The starting design is an antibody Fv modelled against a P-II family nitrogen regulator from Kiloniella laminariae. All structures and binding changes described here come from computer prediction, not from the lab.

Target sequence: MSDKKQPKLVVIITESVIETTLLTDLEVLGVKGFTISDVRGRGHRGTRAGEWGIDGNIRIEIVCGESLSDQILAFLEQKYYDNYAMITYCSDVSVIRPEKFLG

Starting design: VH: QVQLQQSGAELARPGASVKLSCKASGYDFTSRGTQWLKQRPGQGLEWIGAIYLIIDFIKFTQKFKDKATLTADKSSTTAYMQLSSLASEDSAVYYCARQAPGDEGADYWGQGTTLTVSS VL: QAVVTQESALTTSPGETVTLTCRSSTGAITEGHIVNWVQEKPDHLFTGLIGGISKRVPGVPARFSGSLIGDKAALIITGAQTEDEAIYFCALEIGFIWVFGGGTKLTVL

Computed backbone of the complex, before any changes:
Amino acid sequence: MSDKKQPKLVVIITESVIETTLLTDLEVLGVKGFTISDVRGRGHRGTRAGEWGIDGNIRIEIVCGESLSDQILAFLEQKYYDNYAMITYCSDVSVIRPEKFLG
Amino acid sequence: QVQLQQSGAELARPGASVKLSCKASGYDFTSRGTQWLKQRPGQGLEWIGAIYLIIDFIKFTQKFKDKATLTADKSSTTAYMQLSSLASEDSAVYYCARQAPGDEGADYWGQGTTLTVSS
Amino acid sequence: QAVVTQESALTTSPGETVTLTCRSSTGAITEGHIVNWVQEKPDHLFTGLIGGISKRVPGVPARFSGSLIGDKAALIITGAQTEDEAIYFCALEIGFIWVFGGGTKLTVL
């Protein structure tokens, strides 16, 4: 129906120290493809301001269906948001060959 | 006060099924995962699996994927584990435990349920 | 398949500091990992002590602390007491699966 037909872009910006753990979890949830880039930035204002250049940050981009995007957001809030600097957002996107991303 | 109250001891025959229960109180049951573990006499703990209602997700260790089924009833705040095709190696004490905040492992544990599978 | 390794037994005396360690076969335990320390006392009495690597569960005495030491996770008991005689398990989370070590029997004499 509508949720299976609307591709979502999930963007996660977080600390590079959790990259391996986070990617493993995302694959277990059913994420099949992603893009990662190294980025500079600051998460929660008081937590990581002095460590941006030392710890580094990553940006993870995931194109998926709405059900999986909702699962990812709930999972990140449950496991990561309290313990790590993290910003996550989701938007509607149009993609070429959307069936590859919606399952 | 957080409490996990498990069902009483079970005696079962080989090939049968049993359903163990874990009644939660003192917290928002749906906001936390519930883990299940197995301990045989003189042996360490084996993690069986967990149910995470808010994520809509259930995970098992591979060994238990075809042995255990996890469910929950939100209205009674009770988690259940069904074990199927029972064999002697399923004789053990089974625990439920609450997932700590931030998915940081088990913080509160049930008292355990002893299952005996006899021929 | 990950294997988590702990000392099988340790002996200490009241008032001493004792360190229990937890090693993963998959590599170093880092601050990106989640480690849980659990205490088992007689009568199958299990309680969580440490979540994450160092976060003490509410109500757990301050003498219990968690940290990383080199490539291992550690449970440190500063000023051990006789009631601390127990079996201590560590567990490491990988892909939603918790892998438990064999447990360390701590004797306090």

Numbering runs sequentially along each chain rather than following an antibody scheme. Binder residues are labelled VH or VL, and unlabelled residues belong to the target.

The Fv sits on a mostly helical surface. VH Phe57 and VL Phe96 share the hydrophobic pair Val28 and Leu29, while VH Ile55 rests on Phe75 and Gln78. VH Asp103 and VL Glu93 form salt bridges with Lys79, although VL Glu93 also lies near the like-charged Asp25. CDR-L1 reaches Val17, Thr21 and the loop residue Tyr84. Each mutant is compared with the parent sequence, meaning the best design so far.

## Mutant 1: VL 32 and 96

VL p.Gly32Lys replaces a CDR-L1 glycine whose backbone hydrogen-bonds to Thr21. VL p.Phe96Ile replaces the CDR-L3 ring lying against Asp25, Val28, Leu29 and Phe75. With this pair, predicted binding worsens sharply, and no reliable complex emerges. Either a charge near hydrophobic Val17 and Ile18 or the loss of the ring could be responsible.

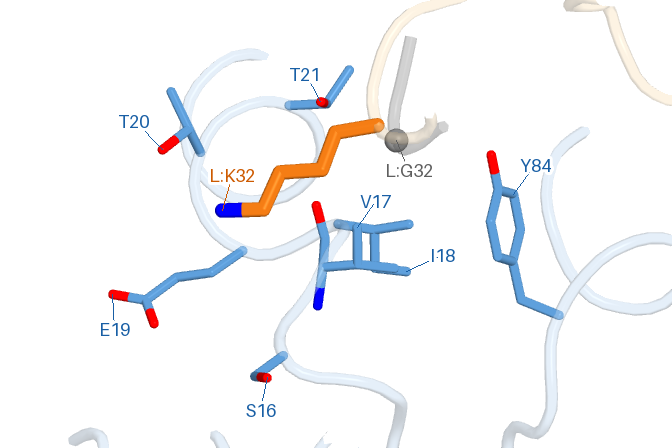
VL p.Gly32Lys near Val17, Ile18, Thr21 and Tyr84, with the old side chain gray, the new one orange and target residues blue. These views use one predicted model apiece and draw its polar contacts as dashes; a bond that most other predictions lack is treated as absent in the text.

## Mutant 2: VH 102 and VL 96

VH p.Gly102Tyr adds a ring where CDR-H3 grazes Gln78, Lys79 and Asn83, and VL p.Phe96His alters the contact with Val28, Leu29 and Phe75. Upon these substitutions, the complex is predicted to form far less readily. The model cannot place the binder with confidence. Histidine may be too polar for that patch, though the tyrosine could also contribute.

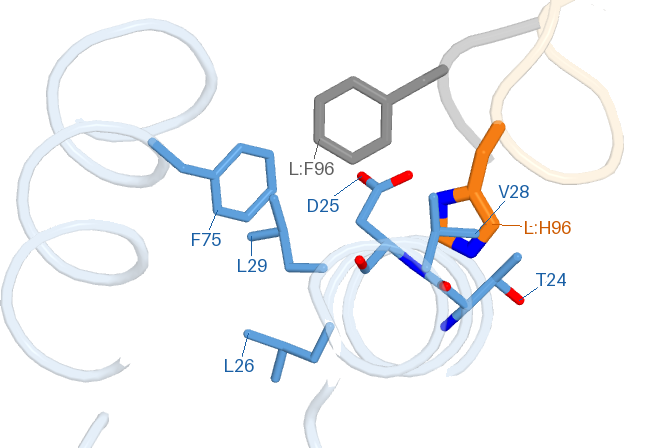
VL p.Phe96His with Asp25, Val28, Leu29 and Phe75.

## Mutant 3: VH 54 and 57

In CDR-H2, VH p.Ile54Val shortens a residue that brushes Ala74 and Gln78, while VH p.Phe57Trp enlarges the ring on Val28 and Leu29. In this model, the pair appears to leave the binder much worse at binding. There is no dependable pose to inspect. Tryptophan may overfill the space, but its effect cannot be separated from the valine's.

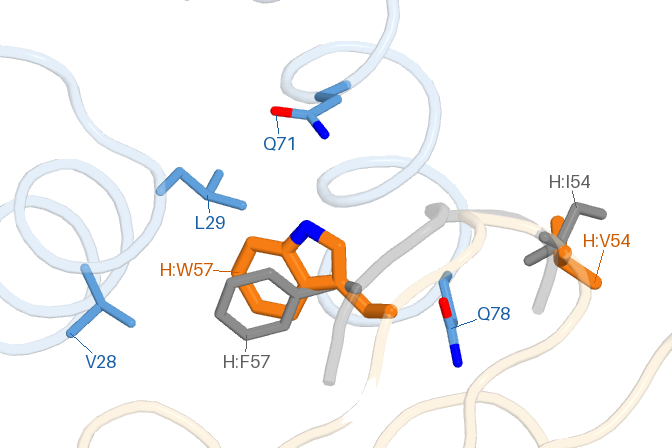
VH p.Phe57Trp and p.Ile54Val with Val28, Leu29, Gln71 and Gln78.

## Mutant 4: VL 32

VL p.Gly32Thr alone changes the glycine bonded to Thr21. Should the binder carry it, its affinity is expected to fall steeply. The binding mode becomes uncertain. Threonine's hydroxyl may be poorly accommodated beside Val17 and Ile18, or the loop may favor glycine in this background.

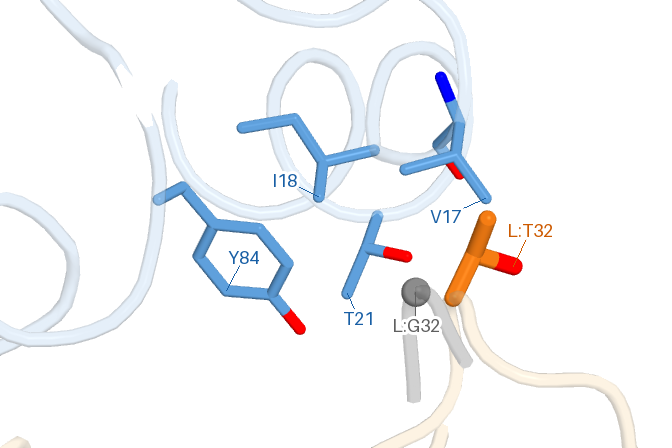
VL p.Gly32Thr with Val17, Ile18, Thr21 and Tyr84.

## Mutant 5: VL 33 and 96

VL p.His33Lys changes a residue in faint contact with Thr21 and Tyr84, and VL p.Phe96Ile removes the ring from Val28, Leu29 and Phe75. Here, predicted binding holds, and the parent sequence stays. The binder docks differently, however: VL Lys33 forms a salt bridge with Glu66, and VL Ile96 meets Asp70, Gln71 and Ala74. The result therefore does not show that isoleucine can fill the ring's original place.

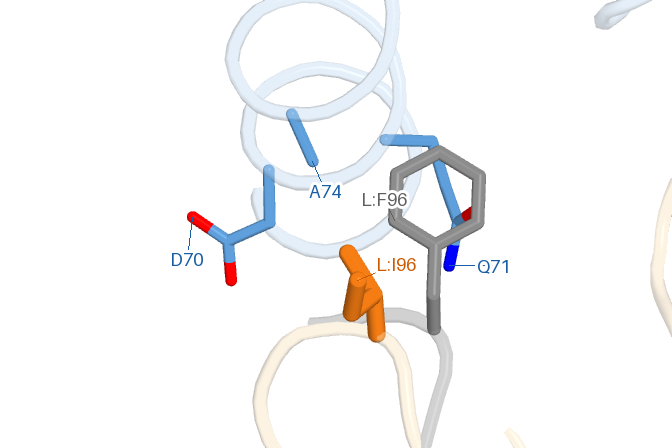
VL p.Phe96Ile with Asp70, Gln71 and Ala74.

## Mutant 6: VL 96

VL p.Phe96Tyr adds only a hydroxyl to the ring against Asp25, Val28, Leu29 and Phe75. Upon this substitution, the modelled complex forms much less readily. No convincing pose remains. Burying a hydroxyl is costly unless it finds a hydrogen-bond partner, so the result suggests a snug, largely nonpolar site.

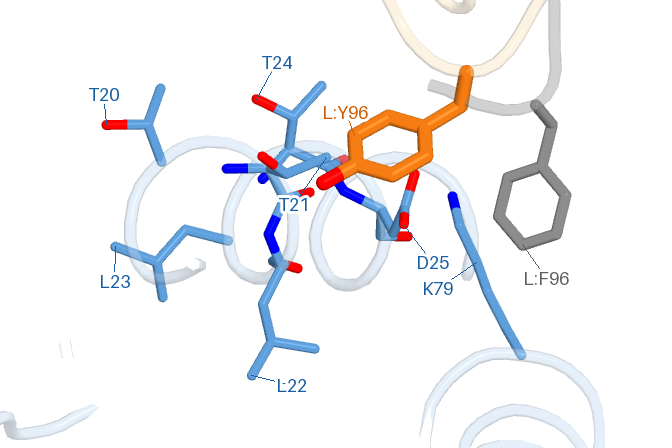
VL p.Phe96Tyr with Thr21, Leu22, Asp25 and Lys79.

## Mutant 7: VH 55 and 102

VH p.Ile55Val trims the side chain on Phe75 and Gln78, and VH p.Gly102Ser changes the glycine skimming Gln78, Lys79 and Asn83. In this model, they appear to make the Fv a far poorer binder. Its placement is unresolved. Valine may cover too little of Phe75, or serine may disturb CDR-H3.

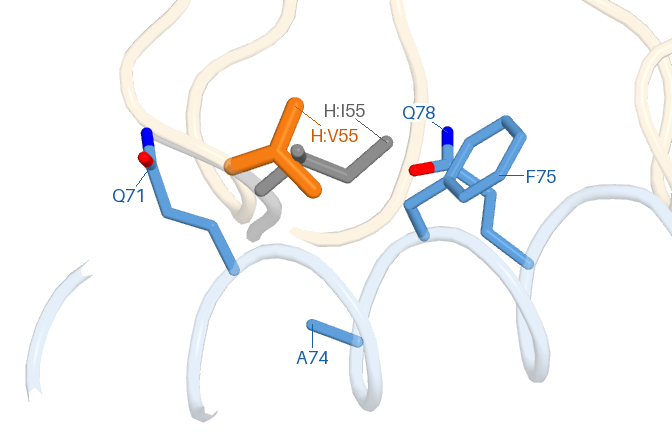
VH p.Ile55Val with Gln71, Ala74, Phe75 and Gln78.

## Mutant 8: VL 95 and 96

VL p.Gly95Asn changes a glycine lightly touching Thr24, Asp25 and Val28, and VL p.Phe96Asn replaces the neighboring ring on Val28, Leu29 and Phe75. Should the binder carry both, its predicted affinity will drop substantially. The model finds no trustworthy arrangement. Small amides are probably poor cover for this hydrophobic surface.

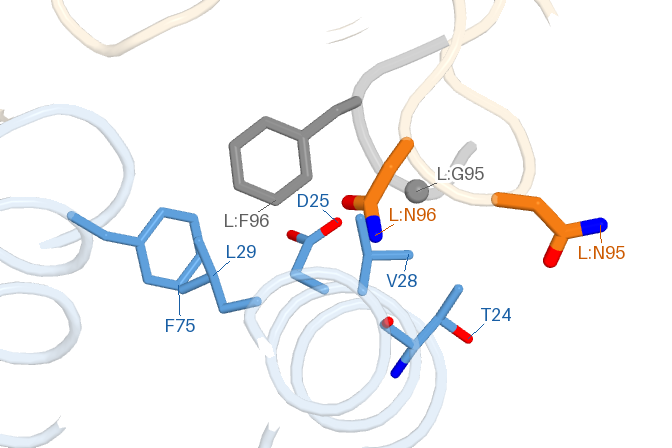
VL p.Phe96Asn and p.Gly95Asn with Asp25, Val28, Leu29 and Phe75.

## Mutant 9: VH 32 and 55

VH p.Arg32Leu changes a CDR-H1 residue with no consistent target contact, and VH p.Ile55Leu reshapes the side chain on Phe75 and Gln78. For this pair, computed binding holds, so the parent sequence is kept.

VH Leu32 grazes Gln78, while VH Leu55 rests on Ala74 and Phe75 and bonds to Gln71 through its backbone. VH Asp103 gains polar links to Arg48, Asn83 and Tyr84 but stops packing against Lys79. Backbone bonds from VH Asp56 to Gln71 and from VL Glu31 to Tyr84 disappear. Gains and losses seem to cancel.

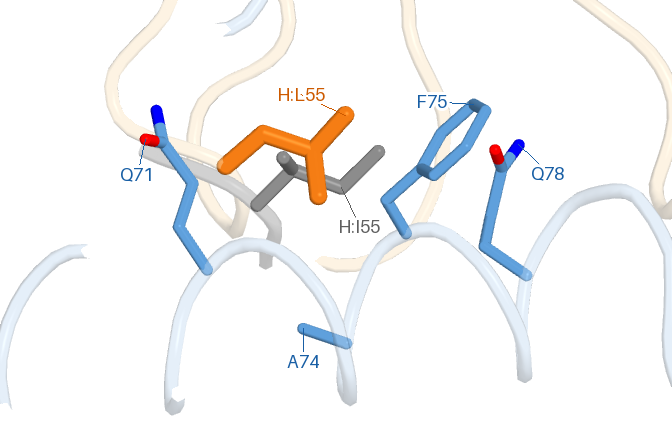
VH p.Ile55Leu with Gln71, Ala74, Phe75 and Gln78.

## Mutant 10: VL 32 and 95

VL p.Gly32Gln and p.Gly95Asn put amides in place of the glycine bonded to Thr21 and the one skirting Thr24, Asp25 and Val28. Upon these substitutions, the complex is expected to form far less readily. No pose is credible. A polar group at VL 32 may again be unwelcome, or VL 95 may lack room for a side chain.

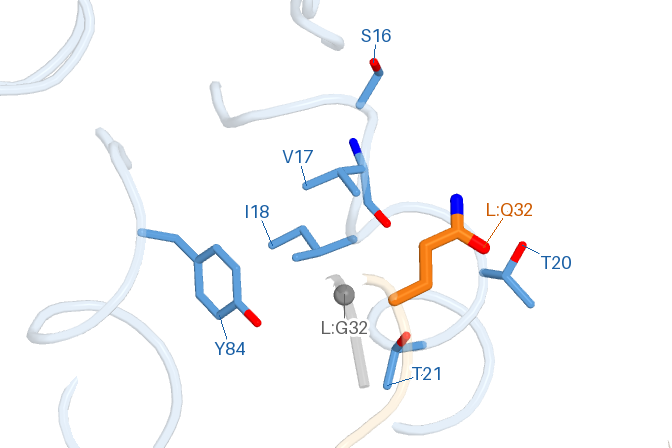
VL p.Gly32Gln with Val17, Ile18, Thr21 and Tyr84.

## Mutant 11: VH 31 and 104

VH p.Ser31Lys changes a residue at the edge of Gln78, and VH p.Glu104Ile replaces a CDR-H3 glutamate hydrogen-bonded to Asn83. In this model, the pair appears to leave the binder better at binding, and this mutant becomes the parent sequence.

VH Lys31 only brushes Gln78 and VH Ile104 only brushes Asn83, so their direct contacts do not explain the gain. Both substitutions make the binder more positive, which might suit a site with acidic residues, but neither is tested alone.

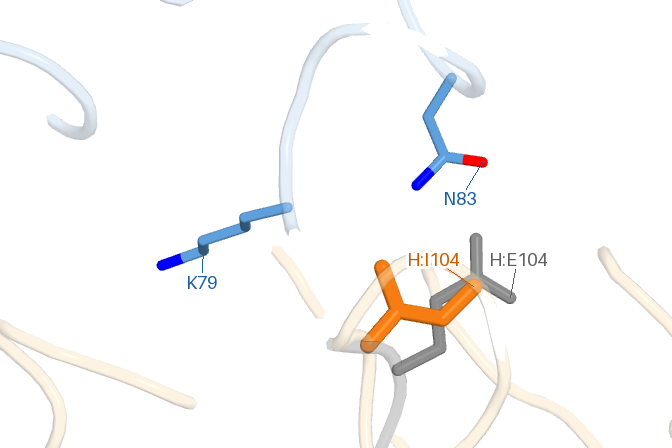
VH p.Glu104Ile with Lys79 and Asn83.

## Mutant 12: VH 102 and VL 96

VH p.Gly102Leu changes a glycine whose backbone now bonds to Asn83, and VL p.Phe96Ala strips the ring from Asp25, Val28, Leu29 and Phe75. Should the binder carry these, its modelled affinity will fall sharply. The complex loses any well-defined pose. Alanine probably leaves a hydrophobic gap, although the leucine's role is unknown.

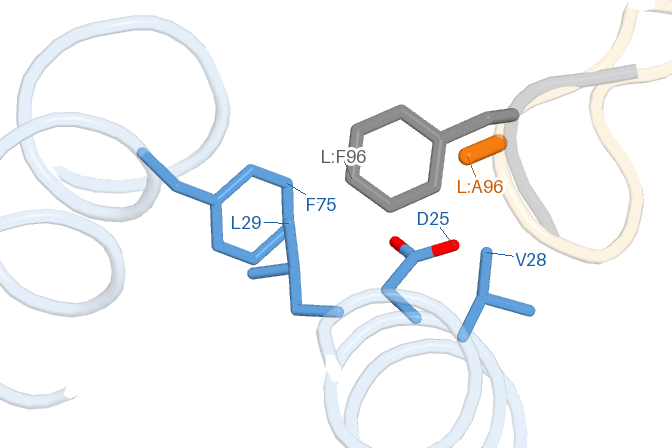
VL p.Phe96Ala with Asp25, Val28, Leu29 and Phe75.

## Mutant 13: VH 54 and VL 95

VH p.Ile54Leu alters a light contact with Ala74 and Gln78, while VL p.Gly95His replaces a glycine whose backbone now bonds to Asp25. With these, predicted binding worsens greatly, and the docking is unreliable. Histidine may crowd the helix, but VH 54 could equally need isoleucine's shape.

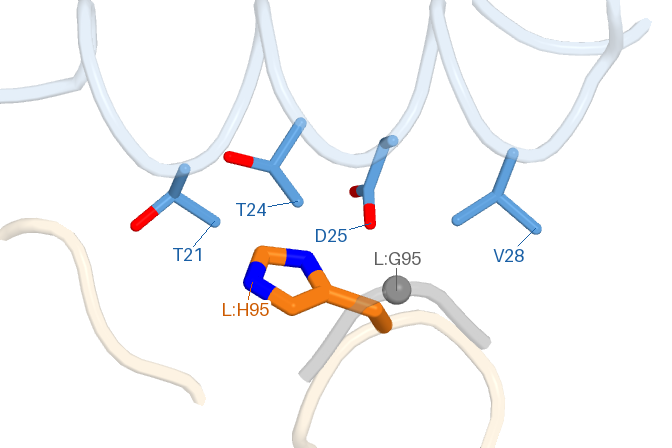
VL p.Gly95His with Thr21, Thr24, Asp25 and Val28.

## Mutant 14: VH 103

VH p.Asp103Met replaces an aspartate that, in the current parent sequence, hydrogen-bonds to Gln78 and lies against Gln78 and Lys79. Upon this substitution, the complex is predicted to form more readily, and the methionine is carried forward.

VH Met103 keeps the packing against Gln78 and Lys79 and also reaches Phe75. Lysine and glutamine have nonpolar stems, and covering these along with the ring probably outweighs the lost hydrogen bond. The close approach of VL Glu93 to Asp25 also disappears.

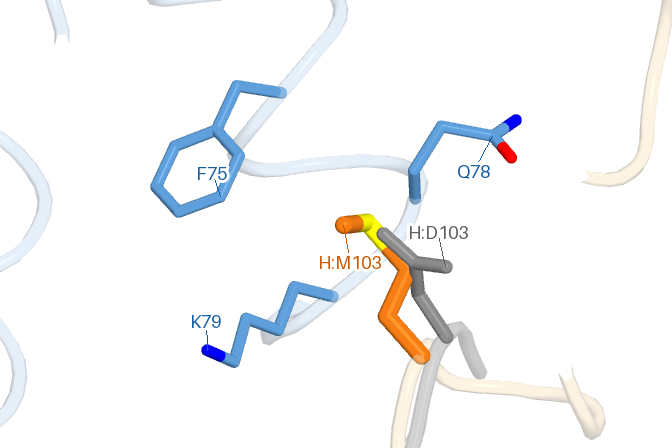
VH p.Asp103Met with Phe75, Gln78 and Lys79.

## Mutant 15: VH 104 and VL 32

VH p.Ile104Tyr enlarges the residue grazing Asn83, and VL p.Gly32Val replaces the glycine bonded to Thr21. In this model, the pair appears to improve binding, and both enter the parent sequence.

VH Tyr104 lies against Asn83 and hydrogen-bonds to it, while VL Val32 trades the Thr21 bond for packing on Val17 and Ile18. Elsewhere, VH Ile55 exchanges a backbone bond to Gln71 for packing, VL Lys55 loses a bond to Asn83, and VL Glu93 nears Asp25 again.

Valine is about the size of the threonine in mutant 4, which suggests that VL 32 prefers a nonpolar side chain. The background has changed, though, and the tyrosine could account for the gain.

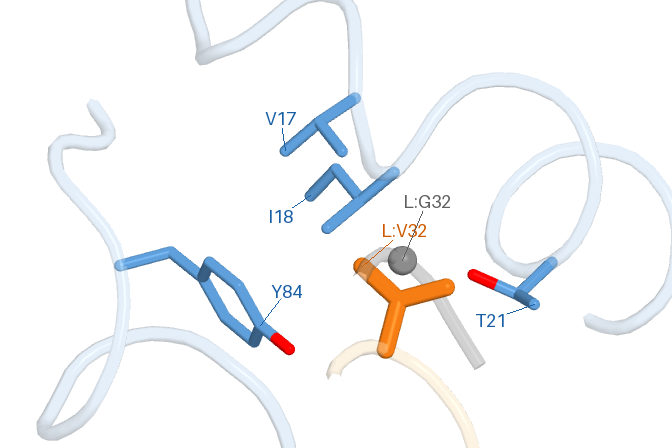
VL p.Gly32Val with Val17, Ile18, Thr21 and Tyr84.

## Mutant 16: VH 56 and 102

VH p.Asp56Gln changes a residue whose backbone bonds to Gln71, and VH p.Gly102Gln extends one that skims Gln78 and Lys79. Should the binder carry both, its predicted affinity will hold steady, so neither is adopted.

VH Gln56 retains the backbone bond, and VH Gln102 hydrogen-bonds to Asp82. VH Ile55 returns from packing on Gln71 to bonding with it, and VH Tyr104 loses its packing on Asn83, perhaps offsetting the new contact. VH 102 can evidently take a side chain in this background.

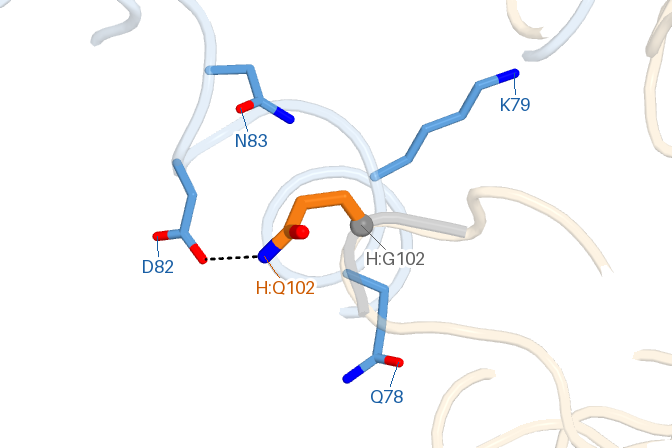
VH p.Gly102Gln with Gln78, Lys79, Asp82 and Asn83.

## Mutant 17: VH 56

VH p.Asp56Lys reverses the charge of the residue bonded to Gln71. Here, computed binding holds, and the parent sequence is unchanged. VH Lys56 keeps the bond, while VH Ile55 again swaps packing on Gln71 for a backbone bond. Because VH 56 makes its contact through the main chain, its charge probably matters little.

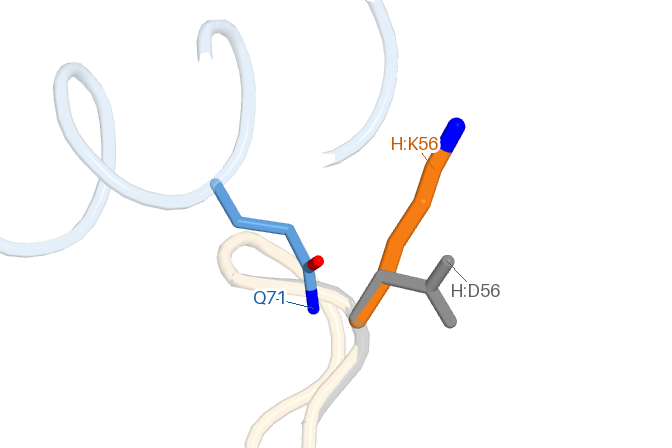
VH p.Asp56Lys with Gln71.

## The resulting design

The best design is mutant 15, which carries VH p.Ser31Lys, p.Asp103Met and p.Glu104Tyr with VL p.Gly32Val. It is predicted to bind far better than the starting design, and its interface is modelled with confidence.

Final design: VH: QVQLQQSGAELARPGASVKLSCKASGYDFTKRGTQWLKQRPGQGLEWIGAIYLIIDFIKFTQKFKDKATLTADKSSTTAYMQLSSLASEDSAVYYCARQAPGMYGADYWGQGTTLTVSS VL: QAVVTQESALTTSPGETVTLTCRSSTGAITEVHIVNWVQEKPDHLFTGLIGGISKRVPGVPARFSGSLIGDKAALIITGAQTEDEAIYFCALEIGFIWVFGGGTKLTVL

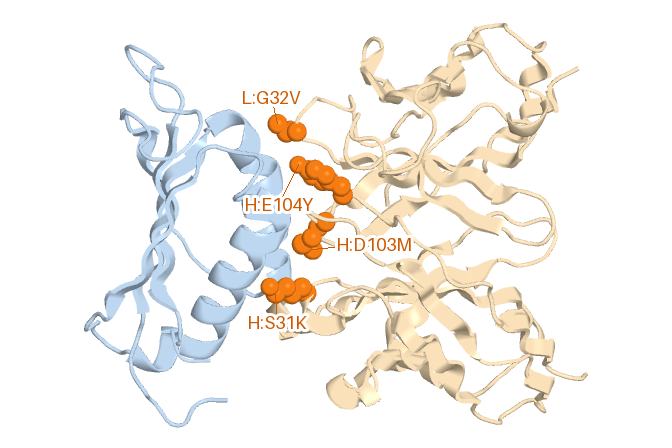
The whole final complex, with the target pale blue, the binder pale orange and side chains that differ from the start as orange spheres.

## What this target wants

The predictions favor hydrophobic coverage of the helices. VL Phe96 and VH Phe57 cover Val28 and Leu29, and every replacement of VL Phe96 accompanies either much weaker predicted binding or a different pose. Around Phe75 and Gln78, they favor isoleucine or leucine at VH 55 and methionine over aspartate at VH 103.

At the edges, the favored combination is a small nonpolar residue at VL 32, facing Val17 and Ile18, with a tyrosine at VH 104 that both packs and hydrogen-bonds at Asn83. VL Glu93 keeps its salt bridge to Lys79 despite the nearby Asp25. VH 56 supplies a backbone bond to Gln71 and accepts acidic, neutral or basic side chains.

The predictions argue against polar side chains at VL 32 and against making VL 96 smaller or more polar. They also support keeping VL Gly95, VH Ile54 and VH Phe57, though less firmly, since those positions are only ever changed alongside another.